# General stress protein and a nanobody: worked problems at one interface

The target is General stress protein from Bacteroidota; the chain used may be only one domain of it.

Target sequence: MFHIMKTSEDLQAALDASQEKPIVIFKHSATCPFSAAAQIEVAHAKHDLDVYGIVLQYTPDLKMEIAEKLDVEHQSPQAITVYKGKAVNHYWRGDIQERTLKNEVKELTEA

The site combines a strand (Val88 to Tyr91), a loop with Asp95 and Gln97, a helix from Arg99 to Leu108, and the chain's end at Glu110 and Ala111. It offers nonpolar patches beside several acidic residues and one prominent base, Arg99.

The binder is a nanobody, numbered sequentially along the chain shown.

Starting binder sequence: QVQLQESGGGLVQPGGSLRLSCAASGTSYSLNAMGWYRQAPGKERELVASIRLYRPIKYAESVEGRFTISRDNVKNTLYLQMNSLKPEDTAMYYCRDFITESWGQGTQVTVSS

The two are predicted to dock like this:
Amino acid sequence: MFHIMKTSEDLQAALDASQEKPIVIFKHSATCPFSAAAQIEVAHAKHDLDVYGIVLQYTPDLKMEIAEKLDVEHQSPQAITVYKGKAVNHYWRGDIQERTLKNEVKELTEA
Amino acid sequence: QVQLQESGGGLVQPGGSLRLSCAASGTSYSLNAMGWYRQAPGKERELVASIRLYRPIKYAESVEGRFTISRDNVKNTLYLQMNSLKPEDTAMYYCRDFITESWGQGTQVTVSS
Repeated sequence: MFHIMKTSEDLQAALDASQEKPIVIFKHSATCPFSAAAQIEVAHAKHDLDVYGIVLQYTPDLKMEIAEKLDVEHQSPQAITVYKGKAVNHYWRGDIQERTLKNEVKELTEA
Repeated sequence: QVQLQESGGGLVQPGGSLRLSCAASGTSYSLNAMGWYRQAPGKERELVASIRLYRPIKYAESVEGRFTISRDNVKNTLYLQMNSLKPEDTAMYYCRDFITESWGQGTQVTVSS
């Protein structure tokens, strides 16, 4: 499932949802080739994962809030796996892959 | 792509100790779900120990109390401390990253007198 975040309330809802199961925060640029490749991977991953996305050009203040609240240095594009309100991991550029994101969520919640 | 390289294997007498290392490179992320496997000649590859975030560390029954898995996140390196080694521990040892499903090439451990 995919959710667009625009406000601090949207981010808080994502962090609240992470208490029940891992979620993915996805930060991307509308014009960067690395963001385009990452968007394809995330577009496939959202069929099995809960993804909360921002477009960096439209939400610059939210970019900073995410980095501060999760204690994760901002990168672009970036996917952050979040569980129980904490960043578990973060991925940059070519490391943003459907299989990697799905496997990490699986490893956090199974066996 | 993550690249995994094991080291620290060798020939050791029964009762001896070895420390295996698995260095990970080629990634920007932390390796939060990893394990050690081993394969003796003519046998299937078996899980020896695994470490996962938010989960208890798991060991094969045959190594519990003798082997210790650990991880150094700064060096992005997985370790296996093997104490009180027995001839039955002779095998090729492999590390695995469960997130990318990647394997290292293995390091040989031989325990014989």

All structures and effects described here are calculated from modelled interfaces, not measured by experiment. Each mutant is compared with the current lead, the best design so far.

## Gly26 to Asp with Tyr54 to Val

Problem: In CDR1, binder Gly26 has no steady target contact. In CDR2, binder Tyr54 packs against the target's Tyr83 and Leu108. What happens when Gly26 becomes Asp and Tyr54 becomes Val?

Solution: The mutant comes out ahead in the prediction and becomes the current lead. Asp26 still makes no steady contact, while Val54 keeps Leu108 but loses Tyr83. Nearby, Leu53 now packs on Glu107 and Arg55 forms a salt bridge with Glu110, though Ser28 loses its hydrogen bonds to Asp95. The new CDR2 contacts may explain the gain, but the two changes cannot be separated.

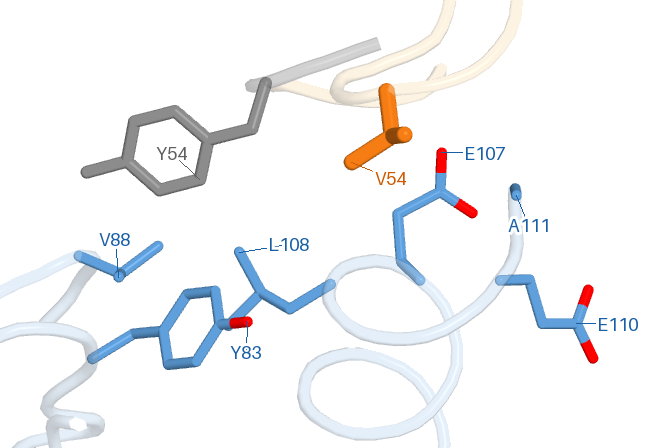
Tyr54 to Val, with the old side chain gray, the new one orange, and target residues including Leu108 and Glu110 blue. The close-ups each come from a single predicted structure, whose polar contacts are dashed; a bond that most other predictions lack is treated as absent in the text.

## Asn32 to Tyr

Problem: Binder Asn32, in CDR1, lightly touches the target's Val88, Asn89 and Glu104. Can a large aromatic residue take its place?

Solution: Predicted binding is far weaker, so the current lead stays. The model no longer settles on a trustworthy placement, and no new contacts can be read. Tyr is much bulkier than Asn, and this spot probably lacks room for it.

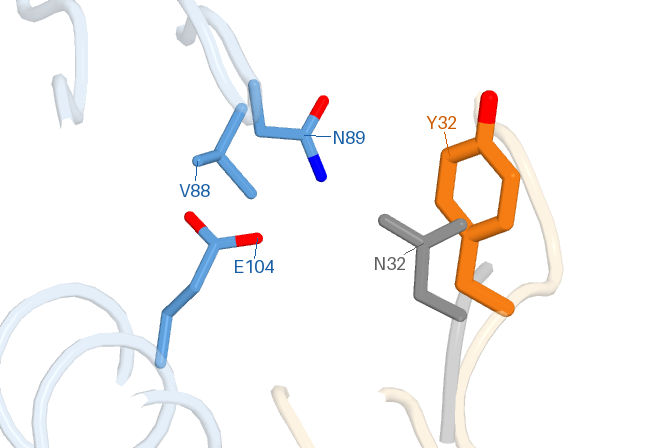
Asn32 to Tyr laid onto the earlier design's pose, near Val88, Asn89 and Glu104.

## Tyr29 to Asn

Problem: Binder Tyr29, in CDR1, packs on the target's Tyr91 and Asp95. What if it becomes Asn, which is smaller, polar and has no ring?

Solution: The change is predicted to be severely harmful, and the lead is kept. The binding pose becomes unreliable, so Asn29 has no dependable contacts to report. The likely loss is the broad aromatic surface that rested on Tyr91.

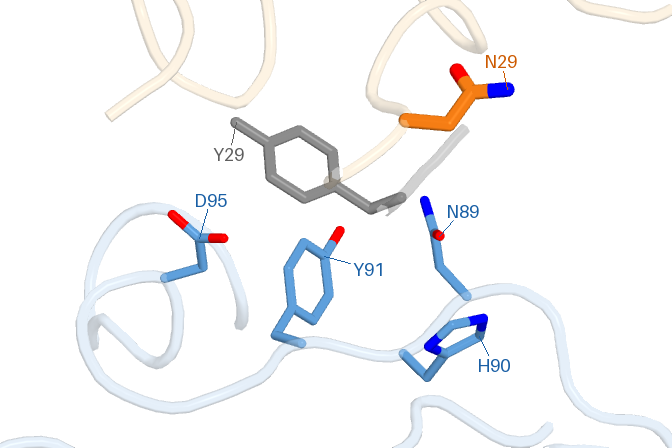
Tyr29 to Asn laid onto the earlier design's pose, near Asn89, His90, Tyr91 and Asp95.

## Ser28 to Arg with Arg55 to Ser

Problem: Binder Ser28 only brushes His90. Binder Arg55, in CDR2, forms salt bridges with the target's Glu107 and Glu110 and packs on Ala111. What follows if Ser28 becomes Arg and Arg55 becomes Ser?

Solution: The pair is predicted to be harmless, roughly level with the current lead, which remains in place. Arg28 gains a backbone hydrogen bond to His90, while Ser55 keeps only slight contact with Glu110 and Ala111. One change may offset the other, but the pair cannot show this.

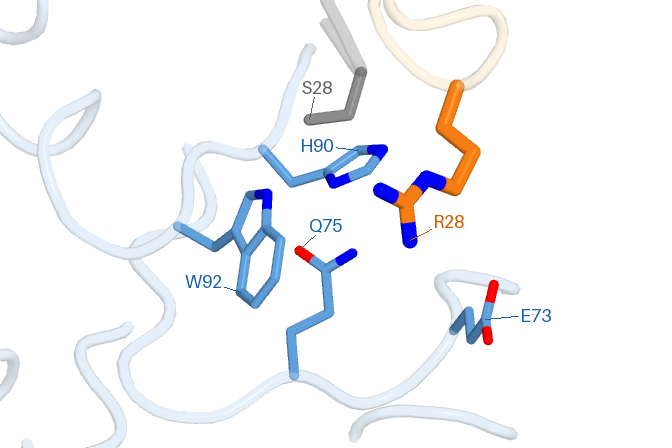
Ser28 to Arg, near Glu73, Gln75, His90 and Trp92.

## Ala33 to His with Leu53 to Asn

Problem: Binder Ala33 packs on the target's Glu107. Binder Leu53 packs on Glu107 and Leu108, and its backbone hydrogen-bonds to Glu107. How does the interface respond to His33 and Asn53 together?

Solution: This mutant underperforms in silico and is not carried forward. His33 still packs on Glu107, but Asn53 barely reaches that residue and loses Leu108. A new salt bridge from Arg52 to Glu110 does not rescue the result. Polar Asn is probably a poor replacement for nonpolar Leu beside Leu108, although His33 may share the blame.

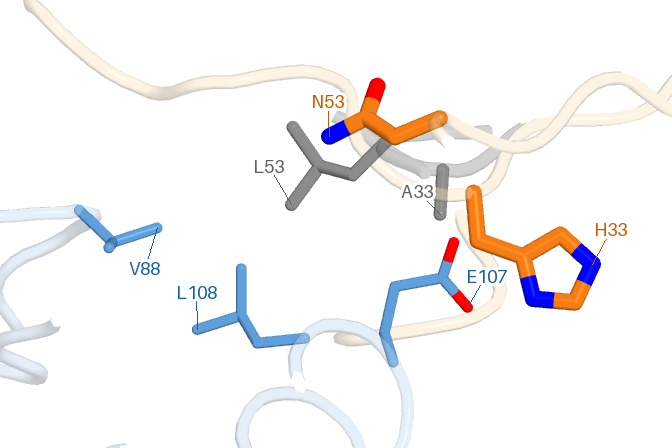
Leu53 to Asn and Ala33 to His, near Val88, Glu107 and Leu108.

## Ser30 to Thr with Phe98 to Tyr

Problem: Binder Ser30 makes a backbone hydrogen bond to the target's Asn89. Binder Phe98, in CDR3, grazes Asn103. Does either spot tolerate a close relative, Thr30 and Tyr98?

Solution: Predicted binding is about the same, and the current lead holds. Thr30 keeps the backbone bond, and Tyr98 lightly touches Asn103 and Glu107. Both changes are conservative: one keeps a small hydroxyl-bearing residue, the other an aromatic ring.

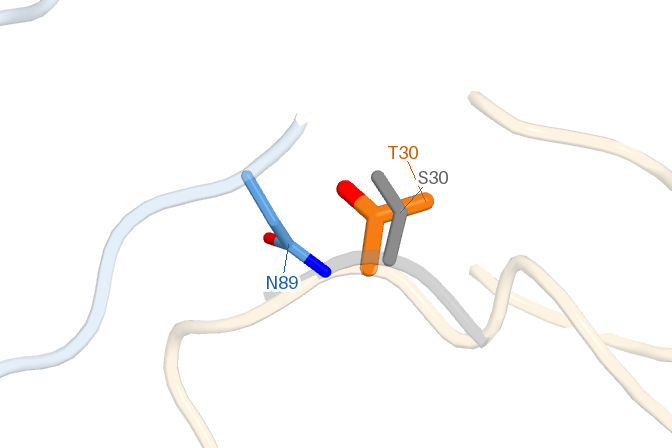
Ser30 to Thr, near Asn89.

## Asn32 to Tyr with Arg52 to Ser

Problem: Asn32 still sits lightly against Val88, Asn89 and Glu104, while binder Arg52 forms a salt bridge with the target's Glu107. What is expected when Tyr32 is combined with Ser52?

Solution: The mutant is expected to be a far weaker binder, leaving the lead unchanged. Again the modelled placement cannot be trusted. Tyr32 alone already had this effect, so its bulk is a sufficient explanation; what losing Arg52's charge adds remains unknown.

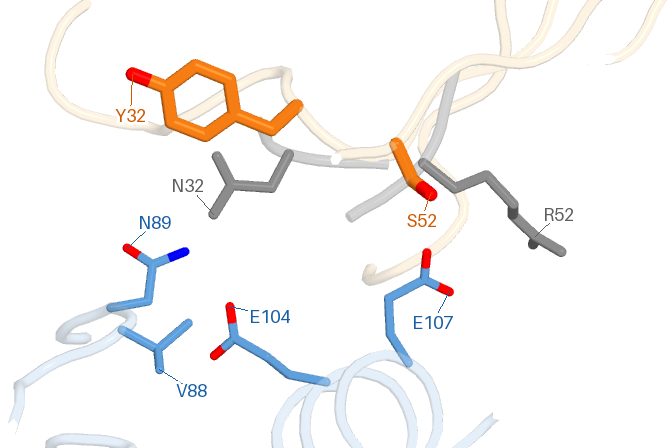
Asn32 to Tyr and Arg52 to Ser laid onto the earlier design's pose, near Val88, Asn89, Glu104 and Glu107.

## Asn32 to Trp with Ile99 to Asn

Problem: Asn32 has the same light contacts as before. Binder Ile99, in CDR3, packs on the target's Thr100, Glu104 and Glu107, with a backbone hydrogen bond to Asn103. Can Trp32 and Asn99 replace them?

Solution: The pair falls far behind in the prediction and is dropped. Neither new residue has a dependable contact, because the pose is uncertain. Trp32 is bulky, like the failed Tyr32, and Asn99 gives up a nonpolar side chain; either could be responsible.

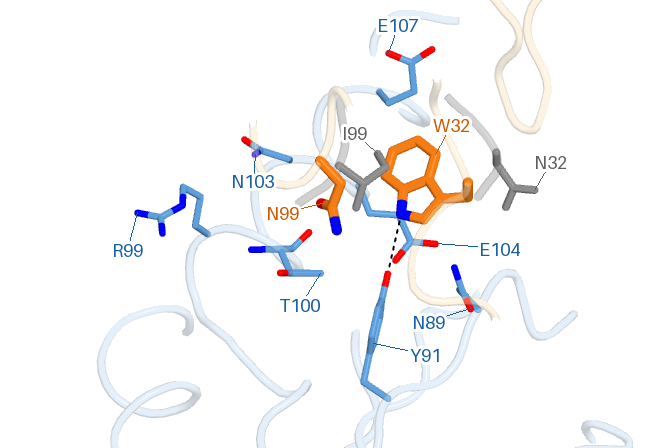
Ile99 to Asn and Asn32 to Trp, near target residues including Asn89, Thr100, Asn103 and Glu104.

## Thr100 to Val

Problem: Binder Thr100, in CDR3, only skims the target's Arg99 and Thr100. What does swapping its hydroxyl for a methyl group do?

Solution: The Val mutant outperforms the current lead in silico and replaces it. Yet Val100 touches only the target's Thr100, and lightly. The contacts do not explain the gain.

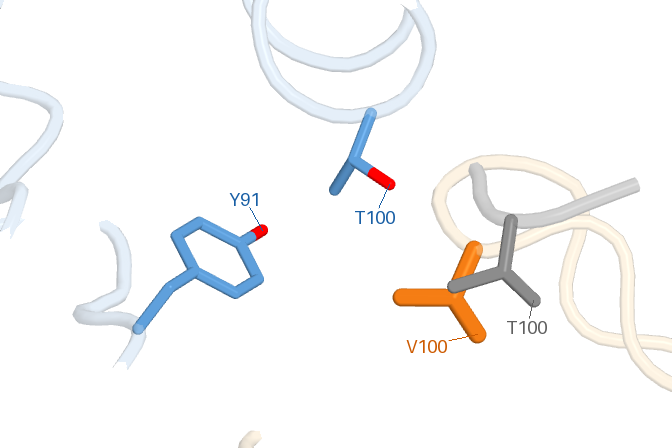
Thr100 to Val, near the target's Tyr91 and Thr100.

## Val100 to Ser

Problem: Binder Val100 now lies lightly against the target's Thr100. What if it becomes Ser, small and polar?

Solution: Predicted binding is weaker, and Val100 stays. Ser100 brushes Arg99 and Thr100, and Ser28 even gains contacts with Trp92 and Asp95, but Leu53 no longer packs on Glu107. Together with the Thr result, this suggests that a nonpolar side chain suits position 100 better than a small hydroxyl-bearing one.

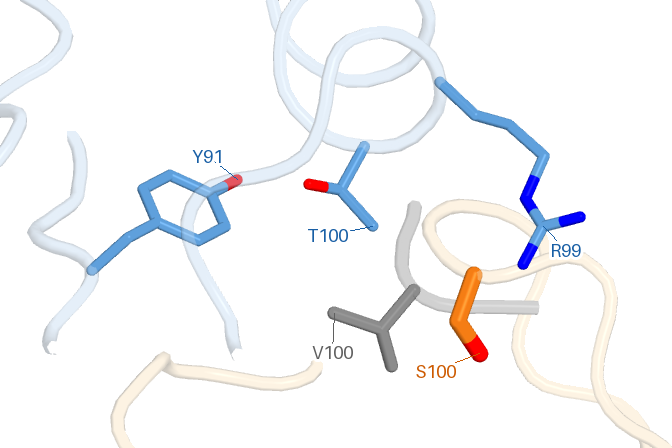
Val100 to Ser, near the target's Tyr91, Arg99 and Thr100.

## Ile99 to Asn

Problem: Ile99 still packs on Thr100, Glu104 and Glu107 and holds Asn103 through its backbone. What does Asn99 do on its own?

Solution: The change is predicted to be very harmful, so the lead stands. The model loses confidence in how the binder sits. This single change is enough to undermine the interface, probably because polar Asn cannot replace the nonpolar packing of Ile.

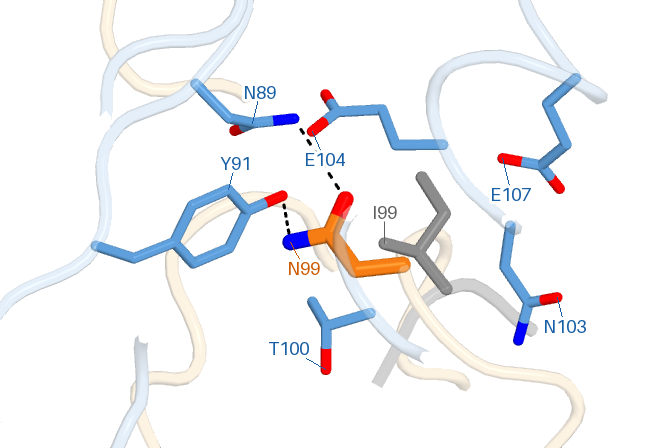
Ile99 to Asn, near target residues including Thr100, Asn103, Glu104 and Glu107.

## Phe98 to Gly with Glu101 to Tyr

Problem: Phe98 lightly touches Asn103 and Glu107. Binder Glu101 packs on the target's Arg99, forms a salt bridge with it and hydrogen-bonds to Asn103. What if they become Gly98 and Tyr101?

Solution: The mutant trails the current lead by a wide margin and is set aside. No reliable pose remains to show new contacts. Tyr101 lacks the negative charge that paired with Arg99, a plausible cause, but removing the Phe98 side chain may also matter.

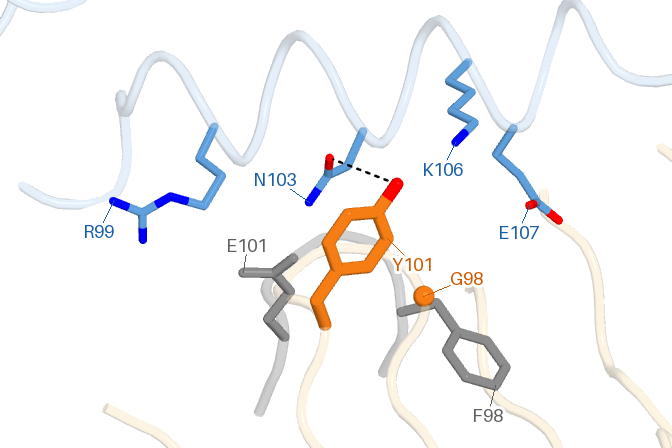
Glu101 to Tyr and Phe98 to Gly, near Arg99, Asn103, Lys106 and Glu107.

## Val100 to Leu

Problem: Val100 has only its light contact with the target's Thr100. Does a slightly larger nonpolar residue, Leu, do more?

Solution: The change is predicted to be harmless but brings no clear gain, so the lead keeps Val100. Leu100 lightly touches Tyr91 as well as Thr100. Its nonpolar character is retained, which may be why it is tolerated.

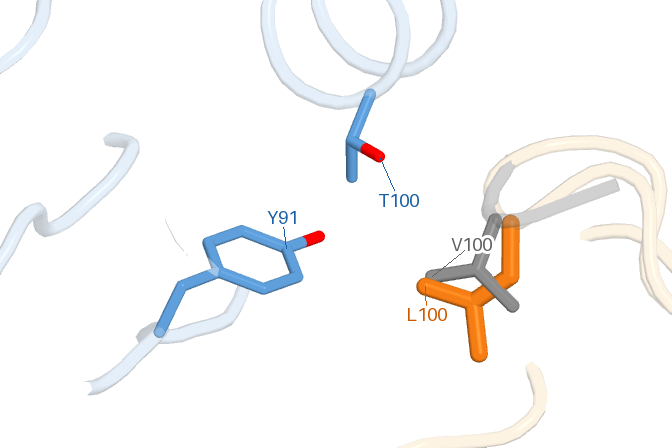
Val100 to Leu, near the target's Tyr91 and Thr100.

## Val54 to Lys with Glu101 to Gln

Problem: Val54 packs on Leu108, and Glu101 still engages Arg99 and Asn103. What do Lys54 and Gln101 do together?

Solution: The pair is expected to be a weaker binder, and the lead remains. Lys54 packs on Leu108 and Glu110. Gln101 keeps packing and a hydrogen bond with Arg99 but loses the salt bridge, and Ile99 no longer packs on Glu107. The lost charge pairing is a likely contributor, though the trial does not isolate it.

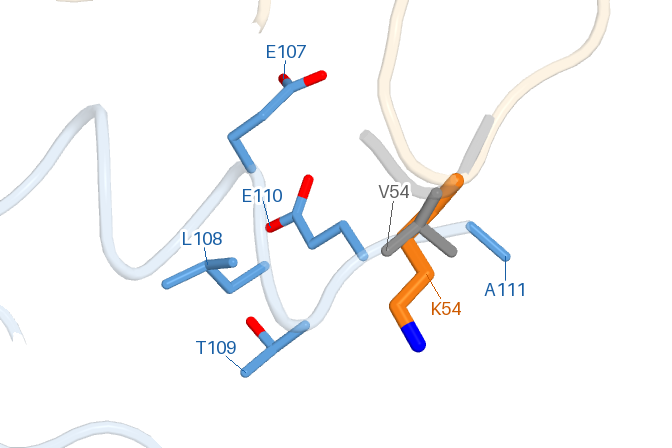
Val54 to Lys, near Glu107, Leu108, Thr109, Glu110 and Ala111.

## Arg55 to Thr with Val100 to Phe

Problem: Arg55 forms a salt bridge with Glu110 and packs on Ala111; Val100 lightly meets the target's Thr100. What happens with Thr55 and Phe100?

Solution: Predicted binding drops sharply, and neither change is kept. Thr55 still packs on Ala111 but loses the salt bridge. Phe100 packs on Tyr91 and Thr100, yet Ile99 loses Glu107. More contact at position 100 evidently does not guarantee a better prediction; Phe's bulk may be at fault, but the pair leaves this open.

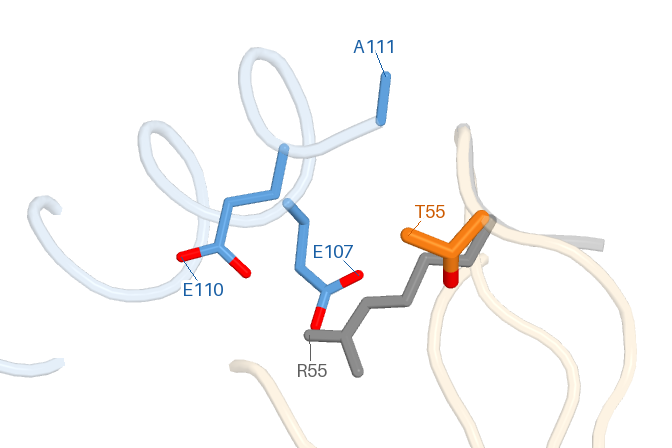
Arg55 to Thr, near Glu107, Glu110 and Ala111.

## Leu53 to Met

Problem: Leu53 packs on Glu107 and Leu108. Can Met, another nonpolar residue, do the same work?

Solution: The Met mutant is predicted to be helpful and becomes the current lead. Met53 packs on the same two residues, so the listed contacts do not explain the improvement. They do show that the nonpolar contact with Leu108 is preserved.

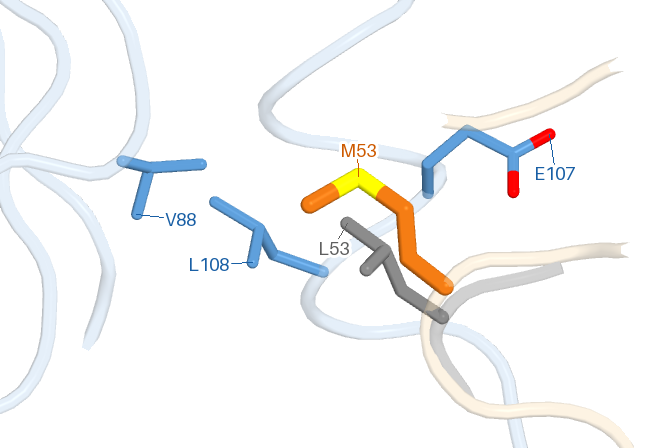
Leu53 to Met, near Val88, Glu107 and Leu108.

## The best design

This last mutant is the overall best. It carries Asp26, Met53, Val54 and Val100, and its predicted binding is far stronger than that of the starting design.

Final binder sequence: QVQLQESGGGLVQPGGSLRLSCAASDTSYSLNAMGWYRQAPGKERELVASIRMVRPIKYAESVEGRFTISRDNVKNTLYLQMNSLKPEDTAMYYCRDFIVESWGQGTQVTVSS

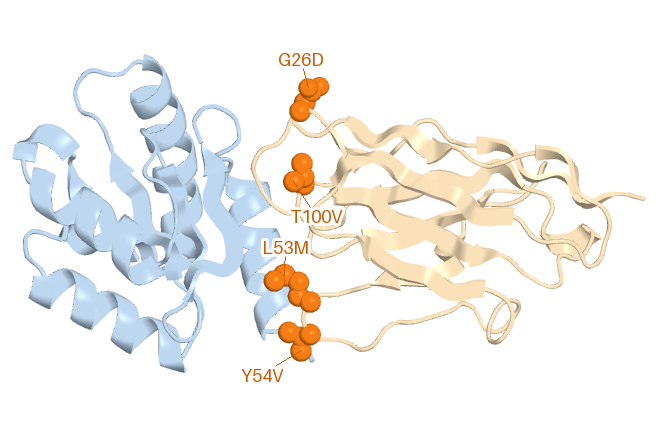
The whole final complex, with the target pale blue, the binder pale orange, and the side chains that differ from the start as orange spheres.

## What this target wants from a binder

The predictions favor a nonpolar residue at position 99, where Ile packs along the target's helix and Asn fails even alone. They also favor an aromatic Tyr at position 29 against Tyr91 and Asp95, and a compact Asn at position 32, where Tyr alone is badly predicted.

At position 53, Met is preferred to Leu, while Asn did poorly alongside another change. At position 100, Val leads, Leu is about equal, and Thr and Ser are weaker; Phe is doubtful, having been tried only in a pair.

Charge matters too. Glu101 suits Arg99, and both mutants that lost its charge fared worse, though never in isolation. Arg52 pairs sensibly with Glu107, but its own value is untested. Arg55 is less clear: one pair without it held level, another fell sharply. Val54 fits beside Leu108, though no trial isolates its benefit.

The predictions therefore advise against bulk at position 32, and against polar replacements where the binder meets the helix through nonpolar side chains.